Scientist: The target is a GNAT family acetyltransferase from Morganellaceae, with this sequence: MNIPLYYLRHYQSIEKTFWTSICEHSIQIAQHTICYLTPLDSPAFNFIYLQPESTIHTFMQAHNLFVAQKKNHTLVIPEEMLPQIVEEAEALNYKRDSVTTAMALSLDEQREVALPDHQIDIVLANHDLSLWAKPLVSAFYLSDEHDQVINEYVRYHEDALQQGAPQFHLVLLVDGEPATSMTVTIEGQLARFDDIGTEPSHQGKGYASQLINYALAFCRQQGVEHCFLDASEAGFDLYKKFGFEPLFRYINYVWCK

The starting design is a 90-residue minibinder: MSEEKKRLMALAEILEAEIDALEAESAKLFEPIGPLSVELFLASLNGEDTPEYKRVKRQLEAAQAIYNANRAKVEAVLDKKYRTVKKIMA

Predicted structure:
């Protein structure tokens, strides 16, 4: 059956929509090899994305581009392609960093959203991304030296919205204070969730689950049929409980000049 | 297996063959896009108001439009196949 290919192509489509909207440069080196560059010199924000159809040749073209631009970056390798690429990547000083799991959820049924507690609100923060950014700074343990990083990330999202990017920045507030944030990207019948973060002091209280449930109901109302996300190892079991199913894994390698 | 399921399975195979043919066409249509995308990025380093940047951008946009029309066909056939397979599994 080719149900996995259907999901894979749609996952790849909305992944590209998200990164293209918020990066400074999106460079399609080849049909299956895409580079994303930002002004930030962090491997967390510059990427070479490979697909199983990518070749060593197109990887090398992408690598040389990033070296010429003096950009630290992450090489994102589908697990299926790893045997074909890993020896060359290690020879170029890429280091294994992490594993993420691409996951999909079909929205076949209407979802109910429990009414929030008196102290809990969920808001669309598109007009004030500082609300959305606050839980992300804390949740991702950004130090004071990374104020420029979060400010630039906010600016990229602001610029994307000004250009009509199909993104919704959701924030769960507890007593008026931002506790949990996420980004929802919607394109046709597809949605993608990114930037899911909860303030450390608010963790373990089900707030991320409440926000995700709200986002799923919102997506259903928008006519979305399929939701996607990339799960860290820590988040995987949570998303499984929501009914997200794994599609494939990415093996991420970091390159630092 | 019912006659309806056999018919749906045959349709799914036809749609898969159509997807394969469209994907082969996509690869051919993409050939100029890679080099143009790199060229546009390099030109952008000298500013986006230059004649070189504007010329490459027009060339890329034209190639991209043809490629996008083909990708729309691929997506339509993928959707039809997905719905066909869902009926088989129901």
């Amino acid at each position: 059956m080719n149900i996995p290919l259907y999901y894979l192509r749609h996952y790849q489509s909305i992944e590209k929509t998200f990164w293209t909207s918020i990066c400074e440069h999106s460079i399609q080196i080849a049909q299956h090899t895409i580079c994303y560059l930002t002004p930030l010199d962090s491997p967390a924000f510059n990427f070479i994305y490979l697909q199983p159809e990518s070749t060593i040749h197109t990887f090398m073209q992408a690598h040389n581009l990033f070296v010429a631009q003096k950009k630290n970056h992450t090489l994102v390798i589908p697990e299926e392609m790893l045997p074909q690429i890993v020896e060359e990547a290690e020879a170029l000083n890429y280091k294994r960093d992490s594993v993420t799991t691409a996951m999909a959820l079909s929205l076949d049924e209407q979802r109910e959203v429990a009414l929030p507690d008196h102290q809990i609100d969920i808001v669309l923060a598109n007009h004030d991304l500082s609300l959305w950014a606050k839980p992300l700074v804390s949740a991702f343990y950004l130090s004071d030296e990374h104020d420029q990083v979060i400010n630039e990330y906010v600016r990229y999202h602001e610029d994307a919205l000004q250009q009509g990017a199909p993104q919704f920045h959701l924030v769960l507030l507890v007593d008026g204070e931002p506790a949990t944030s996420m980004t929802v990207t919607i394109e046709g019948q597809l949605a993608r969730f990114d930037d899911i973060g909860t303030e450390p002091s608010h963790q373990g209280k089900g707030y991320a689950s409440q926000l995700i449930n709200y986002a799923l109901a919102f997506c259903r109302q928008q006519g979305v049929e399929h939701c996607f996300l990339d799960a860290s190892e820590a988040g995987f079991d949570l998303y499984k409980k929501f009914g997200f199913e794994p599609l494939f894994r990415y093996i991420n390698y970091v390159w630092c000049k | 297996m019912s006659e309806e399921k056999k018919r749906l399975m045959a349709l799914a195979e036809i749609l898969e063959a159509e997807i394969d043919a469209l994907e082969a066409e996509s690869a051919k249509l993409f050939e100029p896009i890679g080099p143009l995308s790199v060229e546009l990025f390099l030109a952008s380093l000298n500013g986006e108001d230059t004649p070189e940047y504007k010329r490459v951008k027009r060339q890329l946009e034209a190639a991209q439009a043809i490629y996008n029309a083909n990708r729309a066909k691929v997506e339509a056939v993928l959707d039809k196949k997905y719905r066909t397979v869902k009926k088989i599994m129901a």

How does it sit on the target?

Colleague: The structures and all effects on binding here are computational predictions, not experimental measurements. Binder helix 1 lies across a target strand, with F30 against target Q28, A30 and Q31, and F41 among target H25, I27, L65 and Q69. On helix 2, L78, D79 and Y82 meet the target's N-terminal helix around Y6. Binder E23 forms a salt bridge with target R9.

Scientist: Taking that as the reference, what does F to E at position 30 do?

Colleague: It removes the ring lying against target Q28, A30 and Q31. The design ranks lower. Glutamate hydrogen-bonds to Q28 and still touches Q31 but loses A30, so the bond probably cannot repay the lost packing.

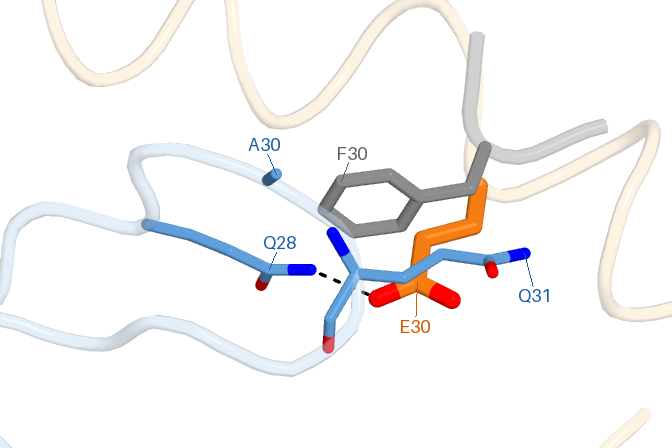
F to E at position 30 beside target Q28, A30 and Q31, with the old side chain gray, the new one orange and target residues blue. Throughout, dashed lines are the polar contacts of just the one model drawn; the description keeps to bonds found in a majority of the models.

Scientist: And F to D at position 30?

Colleague: The same ring contacts are at stake, and computed binding goes down. Aspartate hydrogen-bonds to target Q28 and the backbone of Q31, and some contacts appear elsewhere, but target A30 is again uncovered. This patch seems to prefer a broad nonpolar face to an acid.

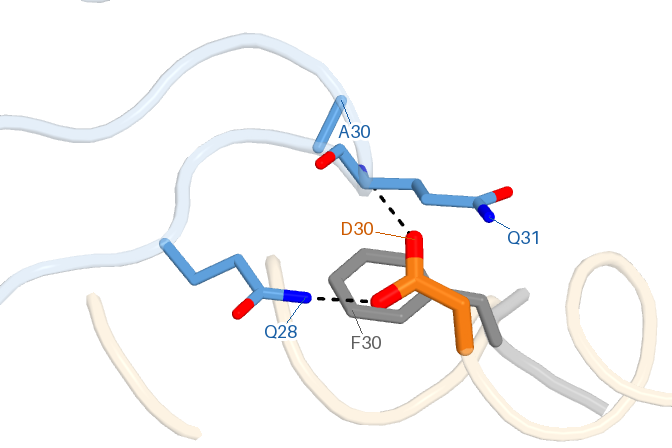
F to D at position 30, with target Q28, A30 and Q31.

Scientist: What about V to A at position 38?

Colleague: This helix 1 valine only grazes target I27 and I29. Predicted affinity is lower with alanine, which keeps just a faint contact with I27. Even light coverage of these nonpolar residues appears to matter.

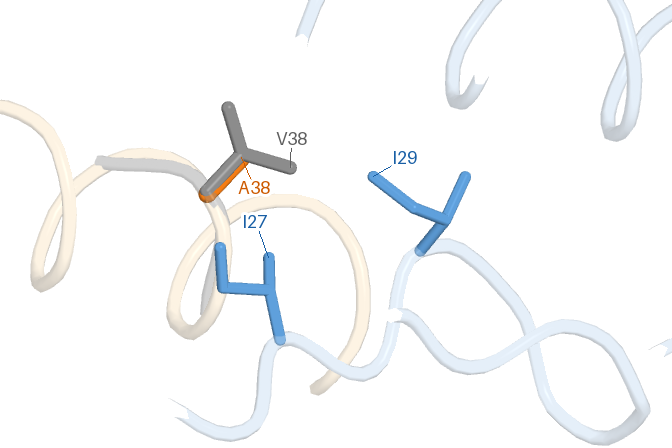
V to A at position 38, with target I27 and I29.

Scientist: Suppose we combine G to K at position 34 with F to I at position 41.

Colleague: G34, on helix 1, brushes target Q28 and I29, while F41 nestles among target H25, I27, L65 and Q69. The pair is predicted to be severely damaging. The binder cannot be placed reliably, so there are no new contacts to interpret, and neither mutation can be singled out.

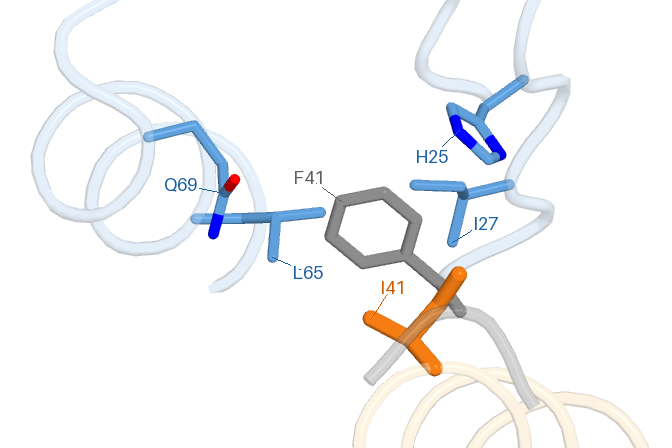
F to I at position 41, laid onto the reference pose, with target H25, I27, L65 and Q69.

Scientist: How does F to Q at position 41 fare alone?

Colleague: The ring spans target H25 and I27 on the strand and L65 and Q69 on a helix. The calculation disfavors the mutation. Glutamine keeps those neighbors, reaches target L37 and hydrogen-bonds to Q69, so the contacts alone don't explain the drop. Perhaps this partly hydrophobic site suits a ring better than a polar amide.

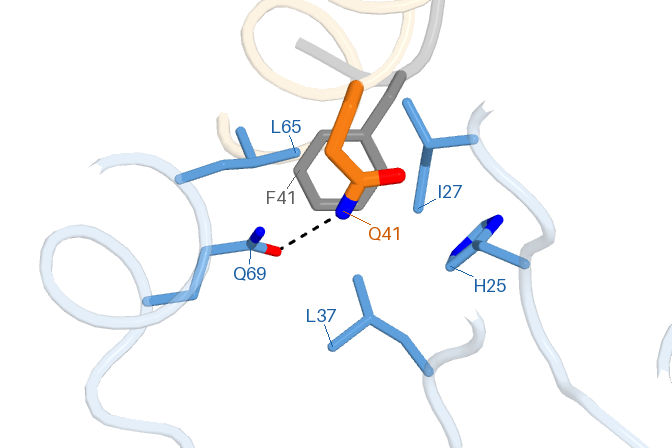
F to Q at position 41, with target H25, I27, L37, L65 and Q69.

Scientist: What happens with I to Y at position 19?

Colleague: The isoleucine, on helix 1, has no lasting contact with the target. This design ranks higher and becomes the reference. Tyrosine reaches target L5, and binder Y82 picks up target I3. The longer side chain probably bridges a gap to the target's N-terminal helix.

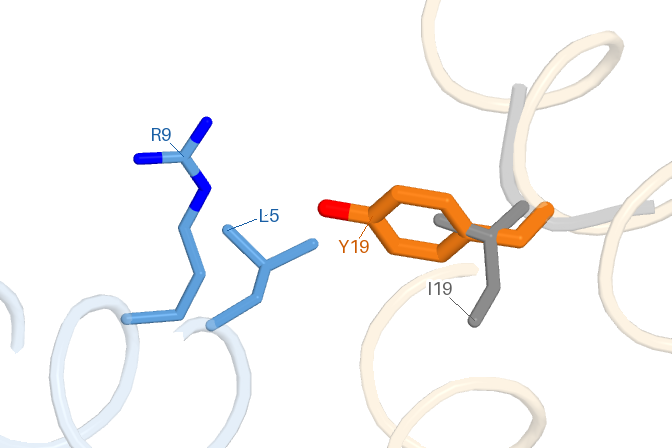
I to Y at position 19, with target L5 and R9.

Scientist: With Y19 in place, what about K to W at position 81?

Colleague: That lysine, on helix 2, rests against target N2. Computed binding goes up, so W81 joins Y19 in the reference. Tryptophan covers target M1, N2 and I3, likely giving the N-terminus a broad surface to settle on. Binder V85 loses target I3, but Y19 gains target M1, F41 gains target L37, and S37 hydrogen-bonds to the backbone of target Q28.

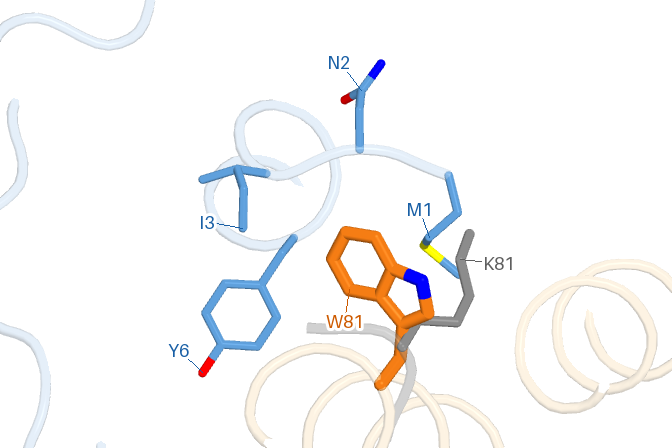
K to W at position 81, with target M1, N2, I3 and Y6.

Scientist: And A to L at position 27 together with F to R at position 41?

Colleague: A27, on helix 1, skims target Q31, and F41 fills the site lined by target H25, I27, L37, L65 and Q69. The design ranks far lower, and its placement is too uncertain to read contacts from. Burying a charge at position 41 could be costly, though the leucine may contribute too.

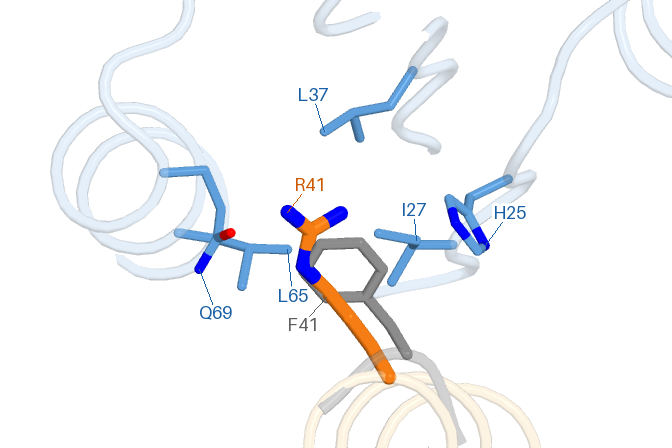
F to R at position 41, laid onto the reference pose, with target H25, I27, L37, L65 and Q69.

Scientist: What does Y to L at position 19 do?

Colleague: In the reference, Y19 touches target M1 and L5 and hydrogen-bonds to target R9. Predicted affinity is lower with leucine. It retains only M1, and binder S37 loses its bond to the target backbone. Like isoleucine, leucine seems to lack the reach and polar tip that suit this spot.

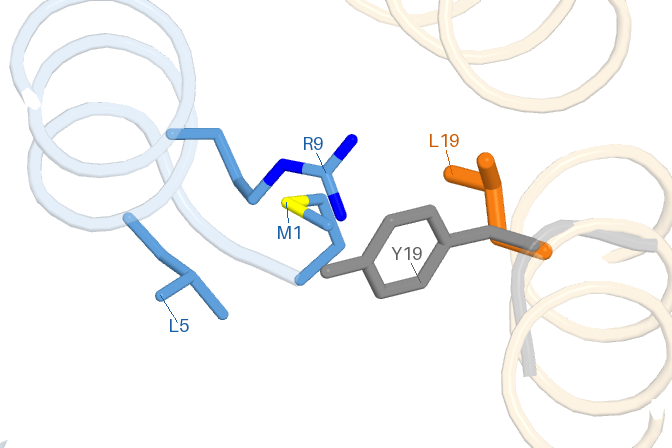
Y to L at position 19, with target M1, L5 and R9.

Scientist: How about S to T at position 37 plus Y to V at position 82?

Colleague: S37, on helix 1, sits against target Q28 and bonds to its backbone. Y82 contacts target I3, Y6 and H226 and hydrogen-bonds to target Y7. Computed binding goes down sharply. Threonine touches target I27 instead, valine keeps only Y6, and both hydrogen bonds vanish, along with some contacts elsewhere. This design alone cannot divide the blame.

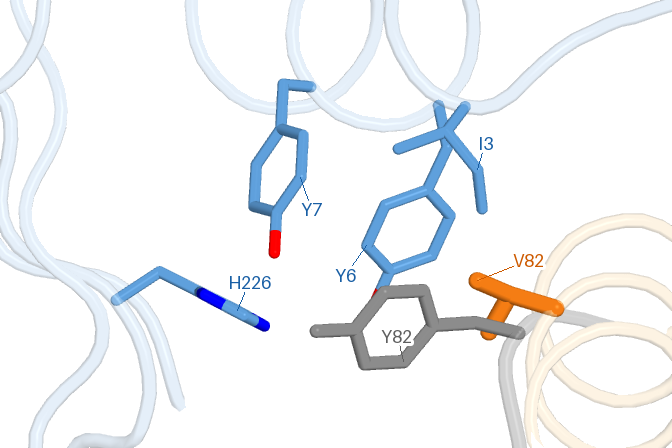
Y to V at position 82 in the double mutant, with target I3, Y6, Y7 and H226.

Scientist: And G to Q at position 34?

Colleague: The glycine makes only glancing contact with target Q28 and I29. The mutation is predicted to be tolerated, ranking about level, and the reference keeps glycine. Glutamine leans on target I29 and binder D79 hydrogen-bonds to target Y6, while binder L45 loses target Q69. These changes may cancel.

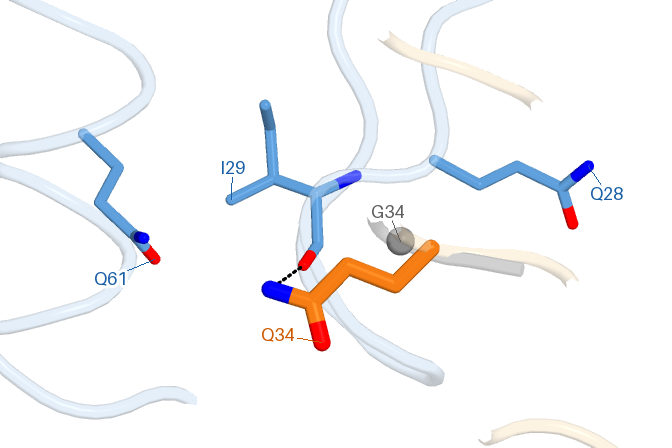
G to Q at position 34, with target Q28, I29 and Q61.

Scientist: What about Y to V at position 82 by itself?

Colleague: The tyrosine engages target I3, Y6, Y7 and H226. This design ranks lower. Valine holds only Y6, and a new salt bridge from binder K86 to target D108 apparently cannot compensate. The drop is smaller than when threonine accompanies it, suggesting that T37 adds a cost in that pair.

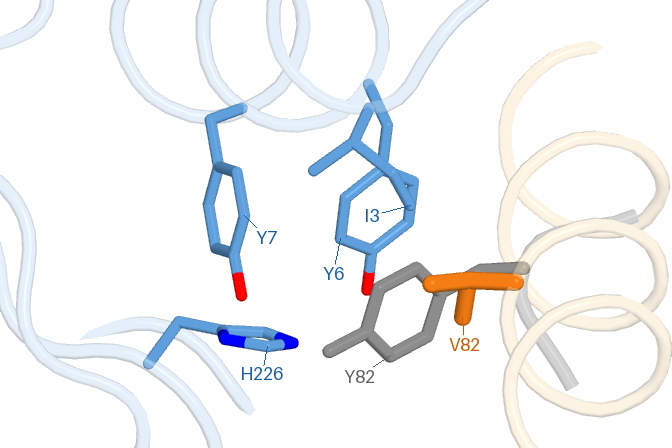
Y to V at position 82 alone, with target I3, Y6, Y7 and H226.

Scientist: Suppose we pair Y to G at position 19 with F to N at position 30.

Colleague: Y19 meets target M1, L5 and R9, and F30 covers target Q28, A30 and Q31. The combination is strongly disfavored by the calculation. Glycine makes no stable contact, while asparagine hydrogen-bonds to Q28 and touches Q31 but misses A30. Binder Y67 loses its bond to target Q31, and binder E48 comes near the like-charged target E24. Losing both rings probably hurts, though their shares are unresolved.

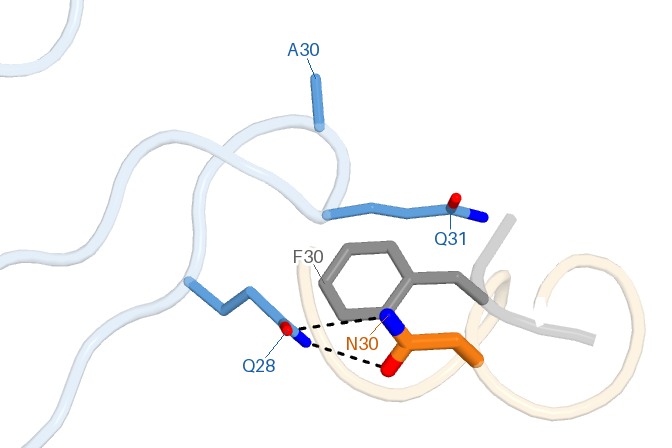
F to N at position 30, with target Q28, A30 and Q31.

Scientist: What about E to R at position 48 with E to F at position 75?

Colleague: E48, in the binder's loop, scarcely reaches target H25. E75, on helix 2, touches target H10 and hydrogen-bonds to target S13. The pair is predicted to be advantageous, and both enter the reference. Arginine hydrogen-bonds to H25 and the backbone of target E24, while phenylalanine lies across target R9, H10 and S13. Binder L45 loses target Q69. A positive charge near E24 and a ring along the target helix could each help, but neither is assessed alone.

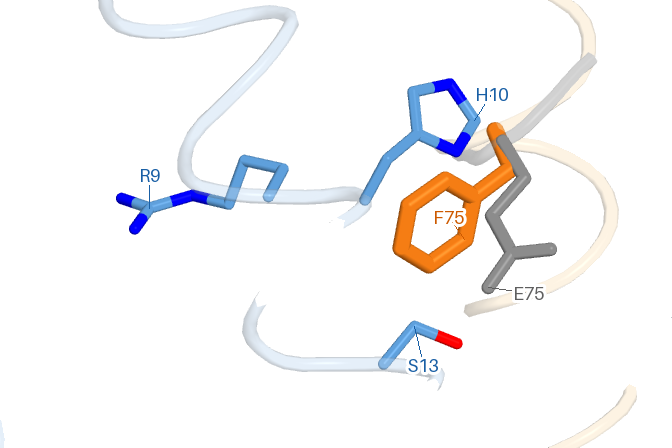
E to F at position 75, with target R9, H10 and S13.

Scientist: And S to N at position 37?

Colleague: Serine contacts target Q28 and bonds to its backbone. Predicted affinity is about unchanged, and the reference keeps serine. Asparagine preserves the backbone bond that threonine lacks, which may be why it is tolerated. Binder V38 gains target I29, while I33 and Q64 lose target Q28 and R48 loses its bond to target H25.

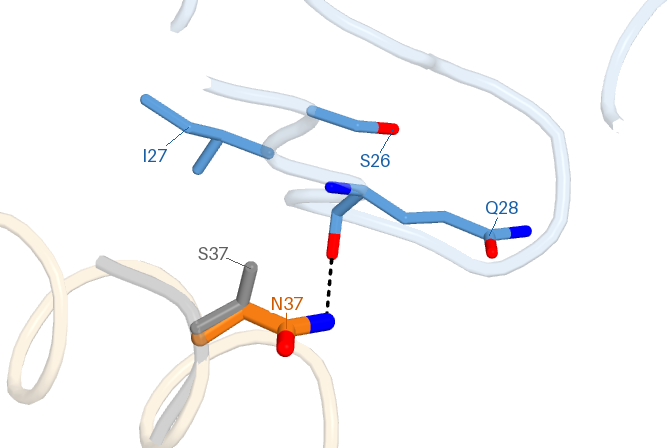
S to N at position 37, with target S26, I27 and Q28.

Scientist: Which design is best overall?

Colleague: The one carrying I to Y at position 19, E to R at position 48, E to F at position 75 and K to W at position 81. It ranks far above the start, with a confidently predicted interface. Its sequence is: MSEEKKRLMALAEILEAEYDALEAESAKLFEPIGPLSVELFLASLNGRDTPEYKRVKRQLEAAQAIYNANRAKVFAVLDKWYRTVKKIMA

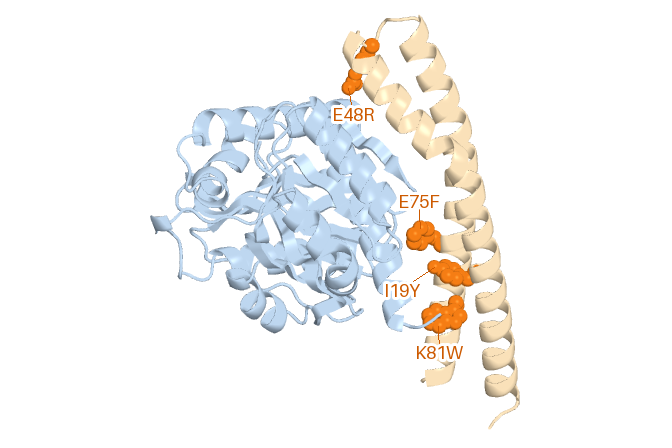
The whole final complex, with the target pale blue, the binder pale orange and side chains that differ from the start as orange spheres.

Scientist: So what does this target want from a binder?

Colleague: The predictions favor aromatic side chains over two regions. Along the target strand, binder F30 covers target Q28, A30 and Q31, and F41 fills the site around target I27 and L65. At the target's N-terminus and first helix, binder Y19, W81 and Y82 provide broad coverage, with both tyrosines adding hydrogen bonds. Binder F75 and R48 are favored as a pair.

Position 37 appears to need a side chain that bonds to the backbone of target Q28, as serine and asparagine do, and position 34 accepts glycine or glutamine. The calculations argue against acids at position 30, glutamine at 41, smaller aliphatic residues at 19 or 82, and trimming V38. At positions 30 and 41, a new hydrogen bond is predicted to be a poor trade for a well-seated ring.